Researcher: This site on a bacterial cupin domain-containing protein mixes aromatic rings and exposed backbone with charges of both signs, so a binder must cover nonpolar surface while finding partners for polar groups.

The target sequence is MNEPVRYPALQVVDLEAEGAKVTDSYRNMVINRVNGSCLRLAVFDGNYRWHYHPKSDELFIVIEGCLALDLEGGRELHLHPWQSVTIPAMTVHRTRAIGRTVNLCFEELAAETVFVE

The starting minibinder, two helices joined by a loop, is LNLTTDELYDKYRAVENELFIIDDPMIGIRDEARAAAYKEAGNHKPGKHSRDPLSKKEAALYKKYKAGYAGEMAKLKAMAAPLLELRAELLAMN

Predicted starting complex, target first:
Amino acid sequence: MNEPVRYPALQVVDLEAEGAKVTDSYRNMVINRVNGSCLRLAVFDGNYRWHYHPKSDELFIVIEGCLALDLEGGRELHLHPWQSVTIPAMTVHRTRAIGRTVNLCFEELAAETVFVE
Amino acid sequence: LNLTTDELYDKYRAVENELFIIDDPMIGIRDEARAAAYKEAGNHKPGKHSRDPLSKKEAALYKKYKAGYAGEMAKLKAMAAPLLELRAELLAMN
Repeated sequence: MNEPVRYPALQVVDLEAEGAKVTDSYRNMVINRVNGSCLRLAVFDGNYRWHYHPKSDELFIVIEGCLALDLEGGRELHLHPWQSVTIPAMTVHRTRAIGRTVNLCFEELAAETVFVE
Repeated sequence: LNLTTDELYDKYRAVENELFIIDDPMIGIRDEARAAAYKEAGNHKPGKHSRDPLSKKEAALYKKYKAGYAGEMAKLKAMAAPLLELRAELLAMN
């Protein structure tokens, strides 16, 4: 099964409106494709599993709420609306939404994910 | 009944949503057990969300604290099992 890209090229997307439509506890979808990568939009409140990507970086951008990126060594990065951070390959992390959070992620379409524990 | 690509994705998304609901409390249990192990061992500055490699002492304490949640973890894993199978089947459909 190939994950669908929600919008074709040359179609304007209102990302705030897309986030506002989500009523699920967790939704993660590919909004746009850019070359071999994609822009994802995720909506959730709570924790995603600890993981890393062995061969790719990913960029997180928050548009609503607050996203904690928990790292090894007790380090926490906190993103508020319109803040961003790159998580490099081989970096064990998890995302933790503090209240209902809408974030974007720019990453490879075929990114490999390794879950830990 | 043949499923379109959109119908397959909708089913996959629904499964992912349910797995997230089940995973969240399991993650919380592991966080609590790890934090308790760090605090008792005294080798790390405690952080509920910290994930460092566990020392031998911390690993033993983590296992002990996690064992206190064994019943809840078993129930959550049993709820997840059929969804994990369904997700694998959906991913195999191209």

Modeller: The structures and binding effects discussed here are computed, not measured. Each variant is compared with the reference, the best design so far.

Researcher: What does R51V do in the binder's loop?

Modeller: Predicted affinity is higher, and this becomes the reference. Valine rests against target Trp50 as arginine did, so a small nonpolar group seems sufficient for that contact. Elsewhere, binder His49 gains a hydrogen bond to target Glu76, while polar links to target Glu117 are lost, leaving the cause uncertain.

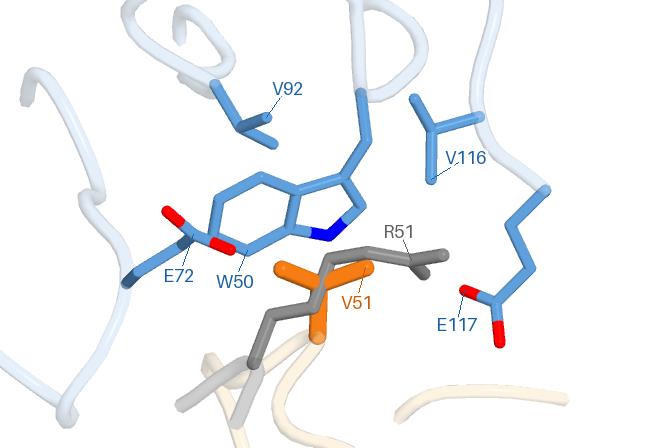
R51V near target Trp50, Glu72 and Glu117, with the old side chain gray, the new one orange and target residues blue. Only one of the repeated predictions is pictured each time, with dashes for its possible hydrogen bonds; the text goes by what most predictions agree on, which may be fewer bonds.

Researcher: And F20I in the first helix, with Y62M in the second?

Modeller: The pair comes out far behind in the prediction, with no reliable placement on the target. Binder Phe20 lay against target Tyr26, Phe44, Gly46 and Asn47, whereas binder Tyr62 only grazed target Glu117. Losing the phenyl ring is the likelier cause, though neither substitution is isolated.

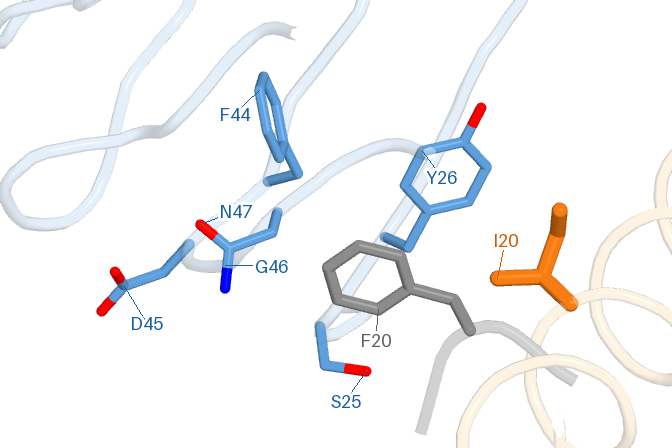
F20I beside target Tyr26, Phe44, Gly46 and Asn47.

Researcher: What about D31G in the first helix?

Modeller: Predicted affinity is much lower, and the bound arrangement becomes uncertain. Glycine cannot keep the aspartate's salt bridge to target Arg94, and its flexibility may also loosen the helix.

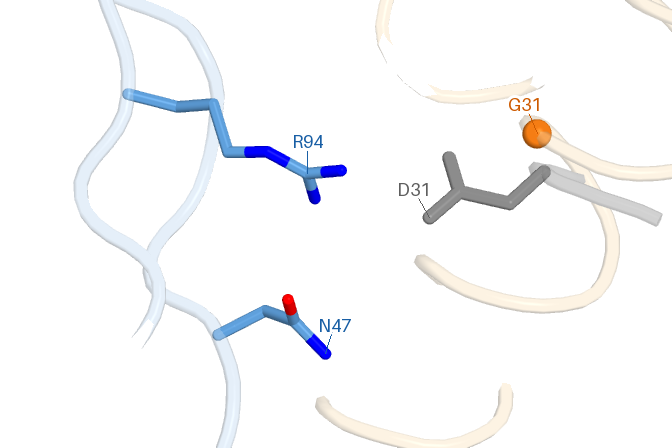
D31G with target Asn47 and Arg94.

Researcher: One turn earlier, how does I27Y fare?

Modeller: It is strongly disfavored by the calculation. Isoleucine fitted against target Asn47, Tyr48 and Arg49, and no convincing complex emerges with tyrosine. Its longer, rigid ring probably does not fit that space.

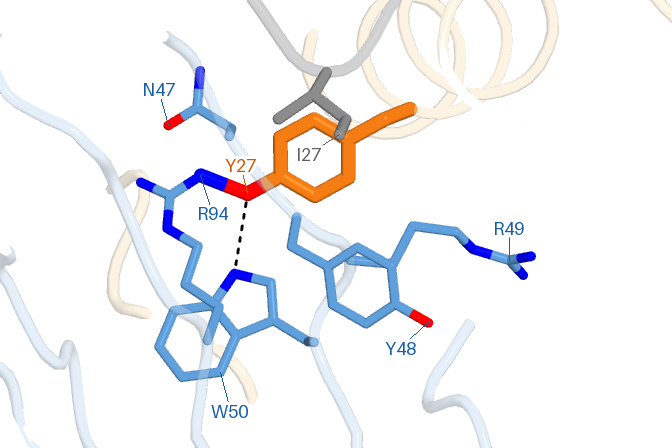
I27Y beside target Asn47, Tyr48 and Arg49.

Researcher: What happens with D52R in the loop?

Modeller: It is expected to hurt badly. Aspartate hydrogen-bonded to the backbone of target Gly73, while the variant has no dependable docking geometry. Arginine is longer, opposite in charge and a donor rather than an acceptor, any of which could matter.

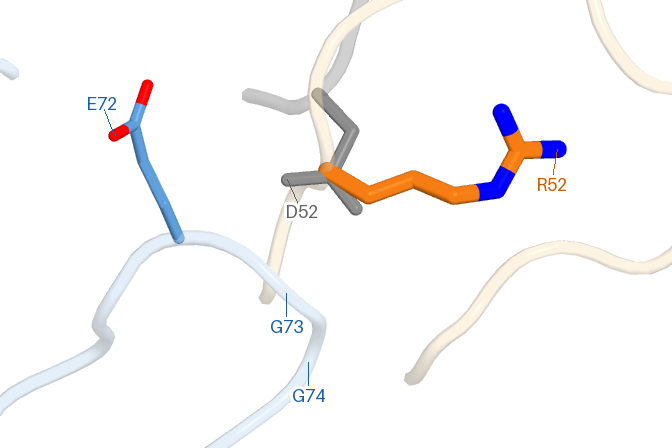
D52R near target Glu72, Gly73 and Gly74.

Researcher: And D52F at the same position?

Modeller: Predicted affinity is far lower, again without a trustworthy placement. Phenylalanine is neutral, so added positive charge cannot explain both results. Losing the small acceptor beside target Gly73 plausibly does.

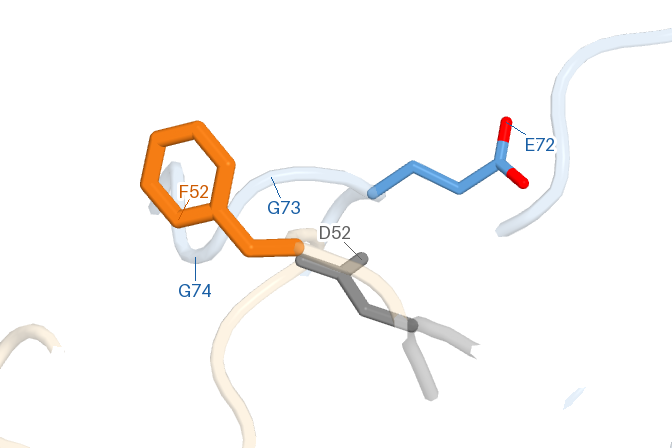
D52F laid onto the earlier design's pose, with target Glu72, Gly73 and Gly74.

Researcher: How does R13D in the first helix compare?

Modeller: It comes out ahead in the prediction and is carried forward. Arginine merely brushed target Arg27, whereas aspartate forms salt bridges with both Arg6 and Arg27 of the target. Matching this positive patch with a negative charge probably explains the gain.

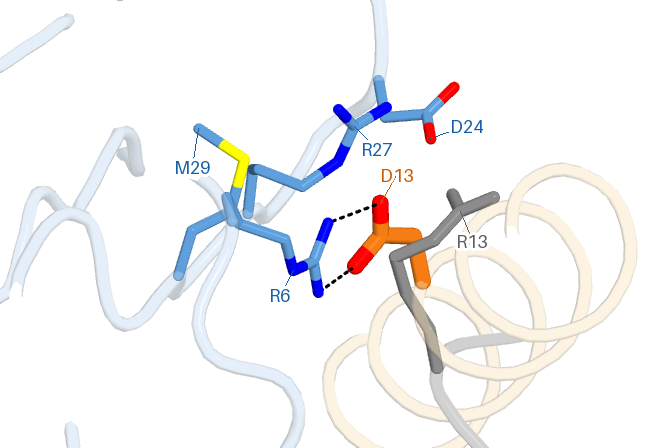
R13D with target Arg6 and Arg27.

Researcher: What does Y62H do in the second helix?

Modeller: Predicted affinity is about the same, so the reference stays. In this reference, tyrosine hydrogen-bonds to target Glu117, which histidine hardly reaches. That bond appears dispensable.

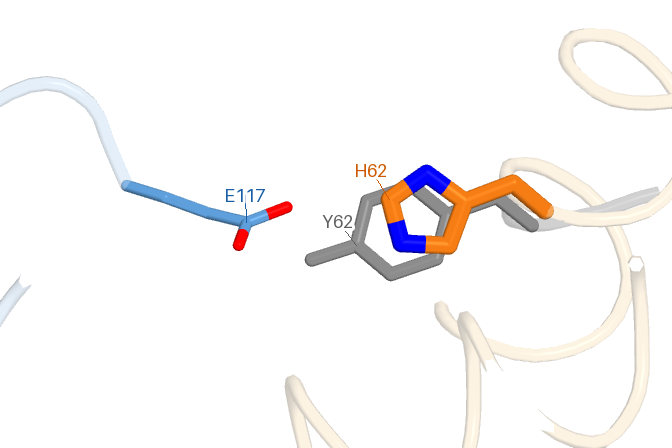
Y62H beside target Glu117.

Researcher: Suppose the loop takes P46L and V51R together.

Modeller: The pair is favored by the calculation, and both are kept. Leucine lightly touches target Gly73 and Gly74, where proline had no steady contact. The restored arginine keeps valine's contact with target Trp50, adds packing against Val116 and Glu117, pairs with Glu72 and hydrogen-bonds to the Glu117 backbone. Since valine was preferred earlier, arginine's value may depend on the surrounding loop, but neither substitution can take sole credit.

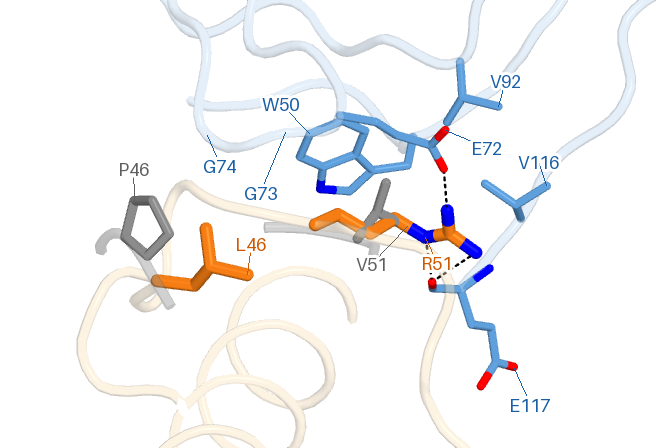
V51R and P46L with target Trp50, Glu72, Gly73, Val116 and Glu117.

Researcher: What about D23K in the first helix, plus R51H in the loop?

Modeller: This variant falls far behind in the prediction, with no well-defined complex. Lysine would put a positive charge beside target Arg49, where aspartate sat, and histidine lacks arginine's reach toward target Glu72 and Glu117. Either or both could be responsible.

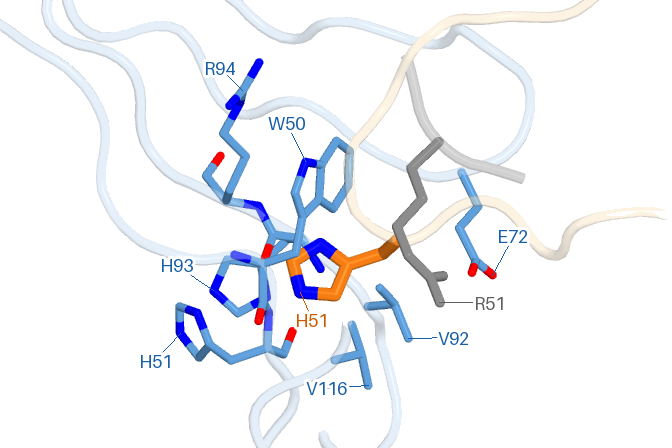
R51H laid onto the earlier design's pose, near target Trp50, Glu72 and Val116.

Researcher: And D24Q in the first helix?

Modeller: It is expected to help, and it joins the reference. Aspartate made only glancing contact with target Asn47, whereas glutamine hydrogen-bonds to that residue's backbone. The longer, neutral amide can both donate and accept, which may suit this stretch better.

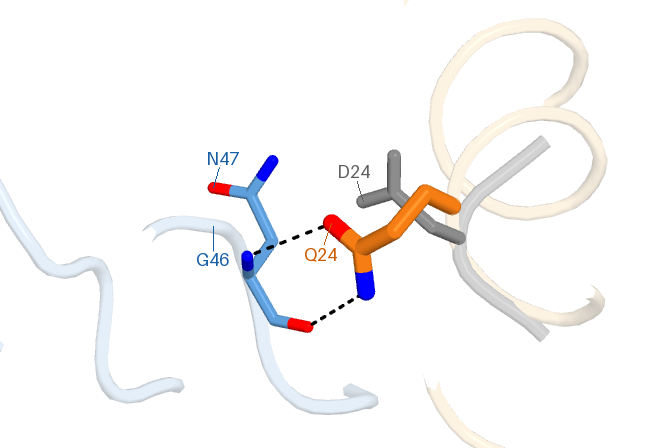
D24Q beside target Gly46 and Asn47.

Researcher: Early in that helix, what does Y9L do?

Modeller: The prediction is essentially level, and tyrosine stays. Leucine covers target Pro4 and Arg6 as tyrosine did, suggesting that nonpolar bulk is enough here.

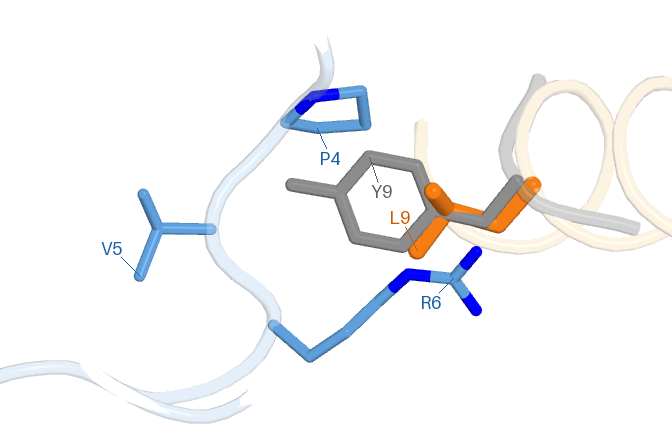
Y9L with target Pro4, Val5 and Arg6.

Researcher: How about N94H at the binder's C-terminus?

Modeller: Predicted affinity hardly moves, so it is not kept. Histidine still touches target Pro4 but gives up asparagine's packing and hydrogen bond with the backbone of target Asn2. These contacts between chain ends seem to matter little.

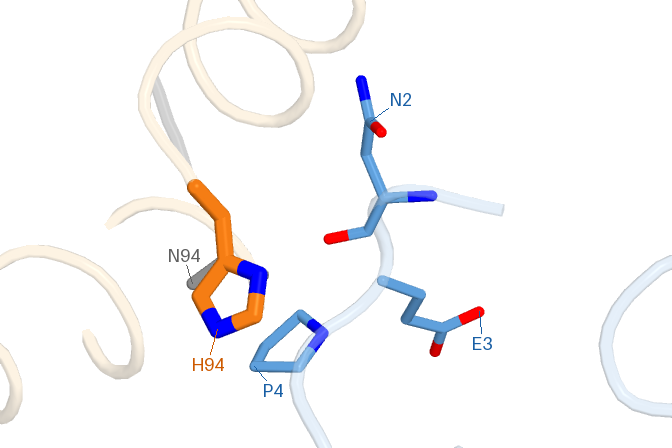
N94H near target Asn2, Glu3 and Pro4.

Researcher: What follows from S50M in the loop, with K66T in the second helix?

Modeller: The calculation shows no clear preference, and the reference stands. Methionine settles against target Gly74, which serine only skimmed, while threonine loses lysine's salt bridge to target Glu117. Binder Arg34 picks up a bridge to that glutamate, so gains and losses may cancel.

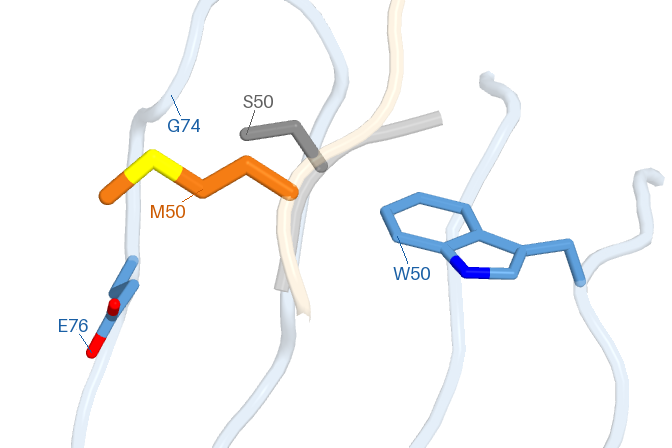
S50M with target Trp50, Gly74 and Glu76.

Researcher: And I21R in the first helix?

Modeller: It is predicted to make little difference and is not adopted. Isoleucine leaned on target Ser25, and arginine scarcely meets it, so that contact probably contributes little.

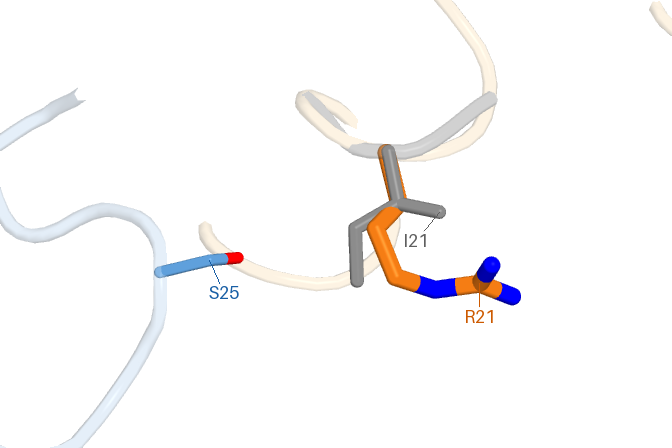
I21R beside target Ser25.

Researcher: Next door, how does F20P fare?

Modeller: Predicted affinity is much lower. Phenylalanine covered target Ser25, Tyr26, Phe44 and Gly46, but proline reaches only Tyr26. Binder Asp13 also loses its bridge to target Arg27. Proline may distort the helix, though the earlier variant containing F20I is consistent with the ring itself mattering.

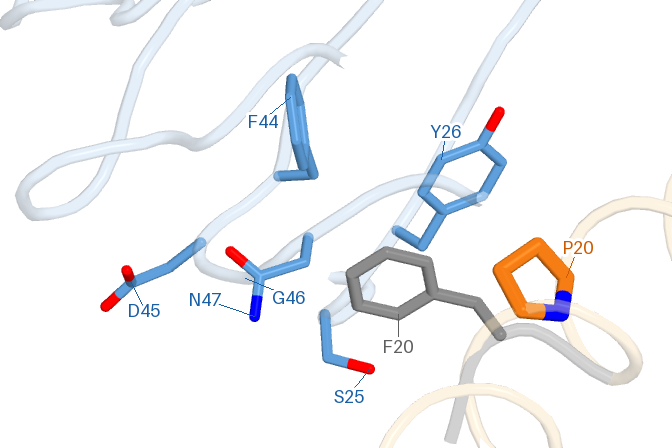
F20P with target Ser25, Tyr26, Phe44 and Gly46.

Researcher: What about N17D, one turn earlier?

Modeller: It comes out roughly even in the prediction, and asparagine stays. Aspartate keeps the hydrogen bonds to the backbone of target Ser25 and Tyr26. Its similar shape apparently serves despite the like charge of target Asp24 nearby.

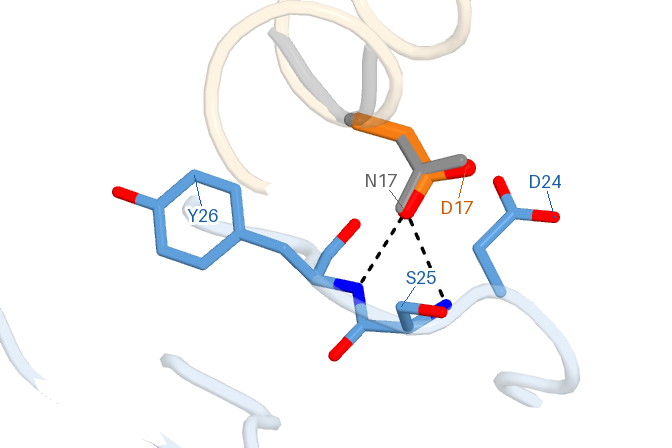
N17D near target Asp24, Ser25 and Tyr26.

Researcher: Which design is best overall?

Modeller: The one carrying R13D, D24Q and P46L, with position 51 back at arginine. Its predicted affinity is far higher than the starting design's, and its interface is modelled with confidence.

Its sequence is LNLTTDELYDKYDAVENELFIIDQPMIGIRDEARAAAYKEAGNHKLGKHSRDPLSKKEAALYKKYKAGYAGEMAKLKAMAAPLLELRAELLAMN

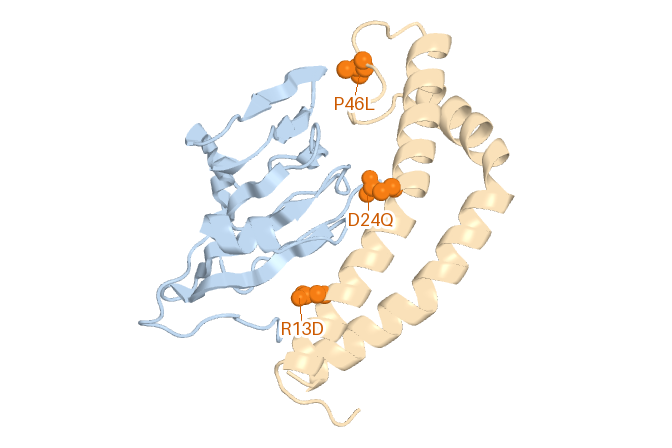
The final complex, with the target pale blue, the binder pale orange and side chains that differ from the start as orange spheres.

Researcher: So what does this target want from a binder?

Modeller: Along the binder's first helix, the predictions favor phenylalanine at 20 against target Tyr26 and Phe44, and a compact branched side chain at 27 against target Asn47 to Arg49. They favor acids facing the target's arginines: binder Asp13 for Arg6 and Arg27, Asp31 for Arg94 and, less certainly, Asp23 for Arg49.

Exposed target backbone is best met by the binder's Gln24, Asp52 and either asparagine or aspartate at 17. In the binder's loop, Leu46 and Arg51 are favored as a pair, while positions 9, 21, 62 and 94 tolerate the single substitutions tried.

The predictions argue against removing the binder's ring at 20, placing tyrosine at 27 or bulky residues at 52, putting glycine or proline at the helix's main contacts, and pointing positive charge toward the target's arginines.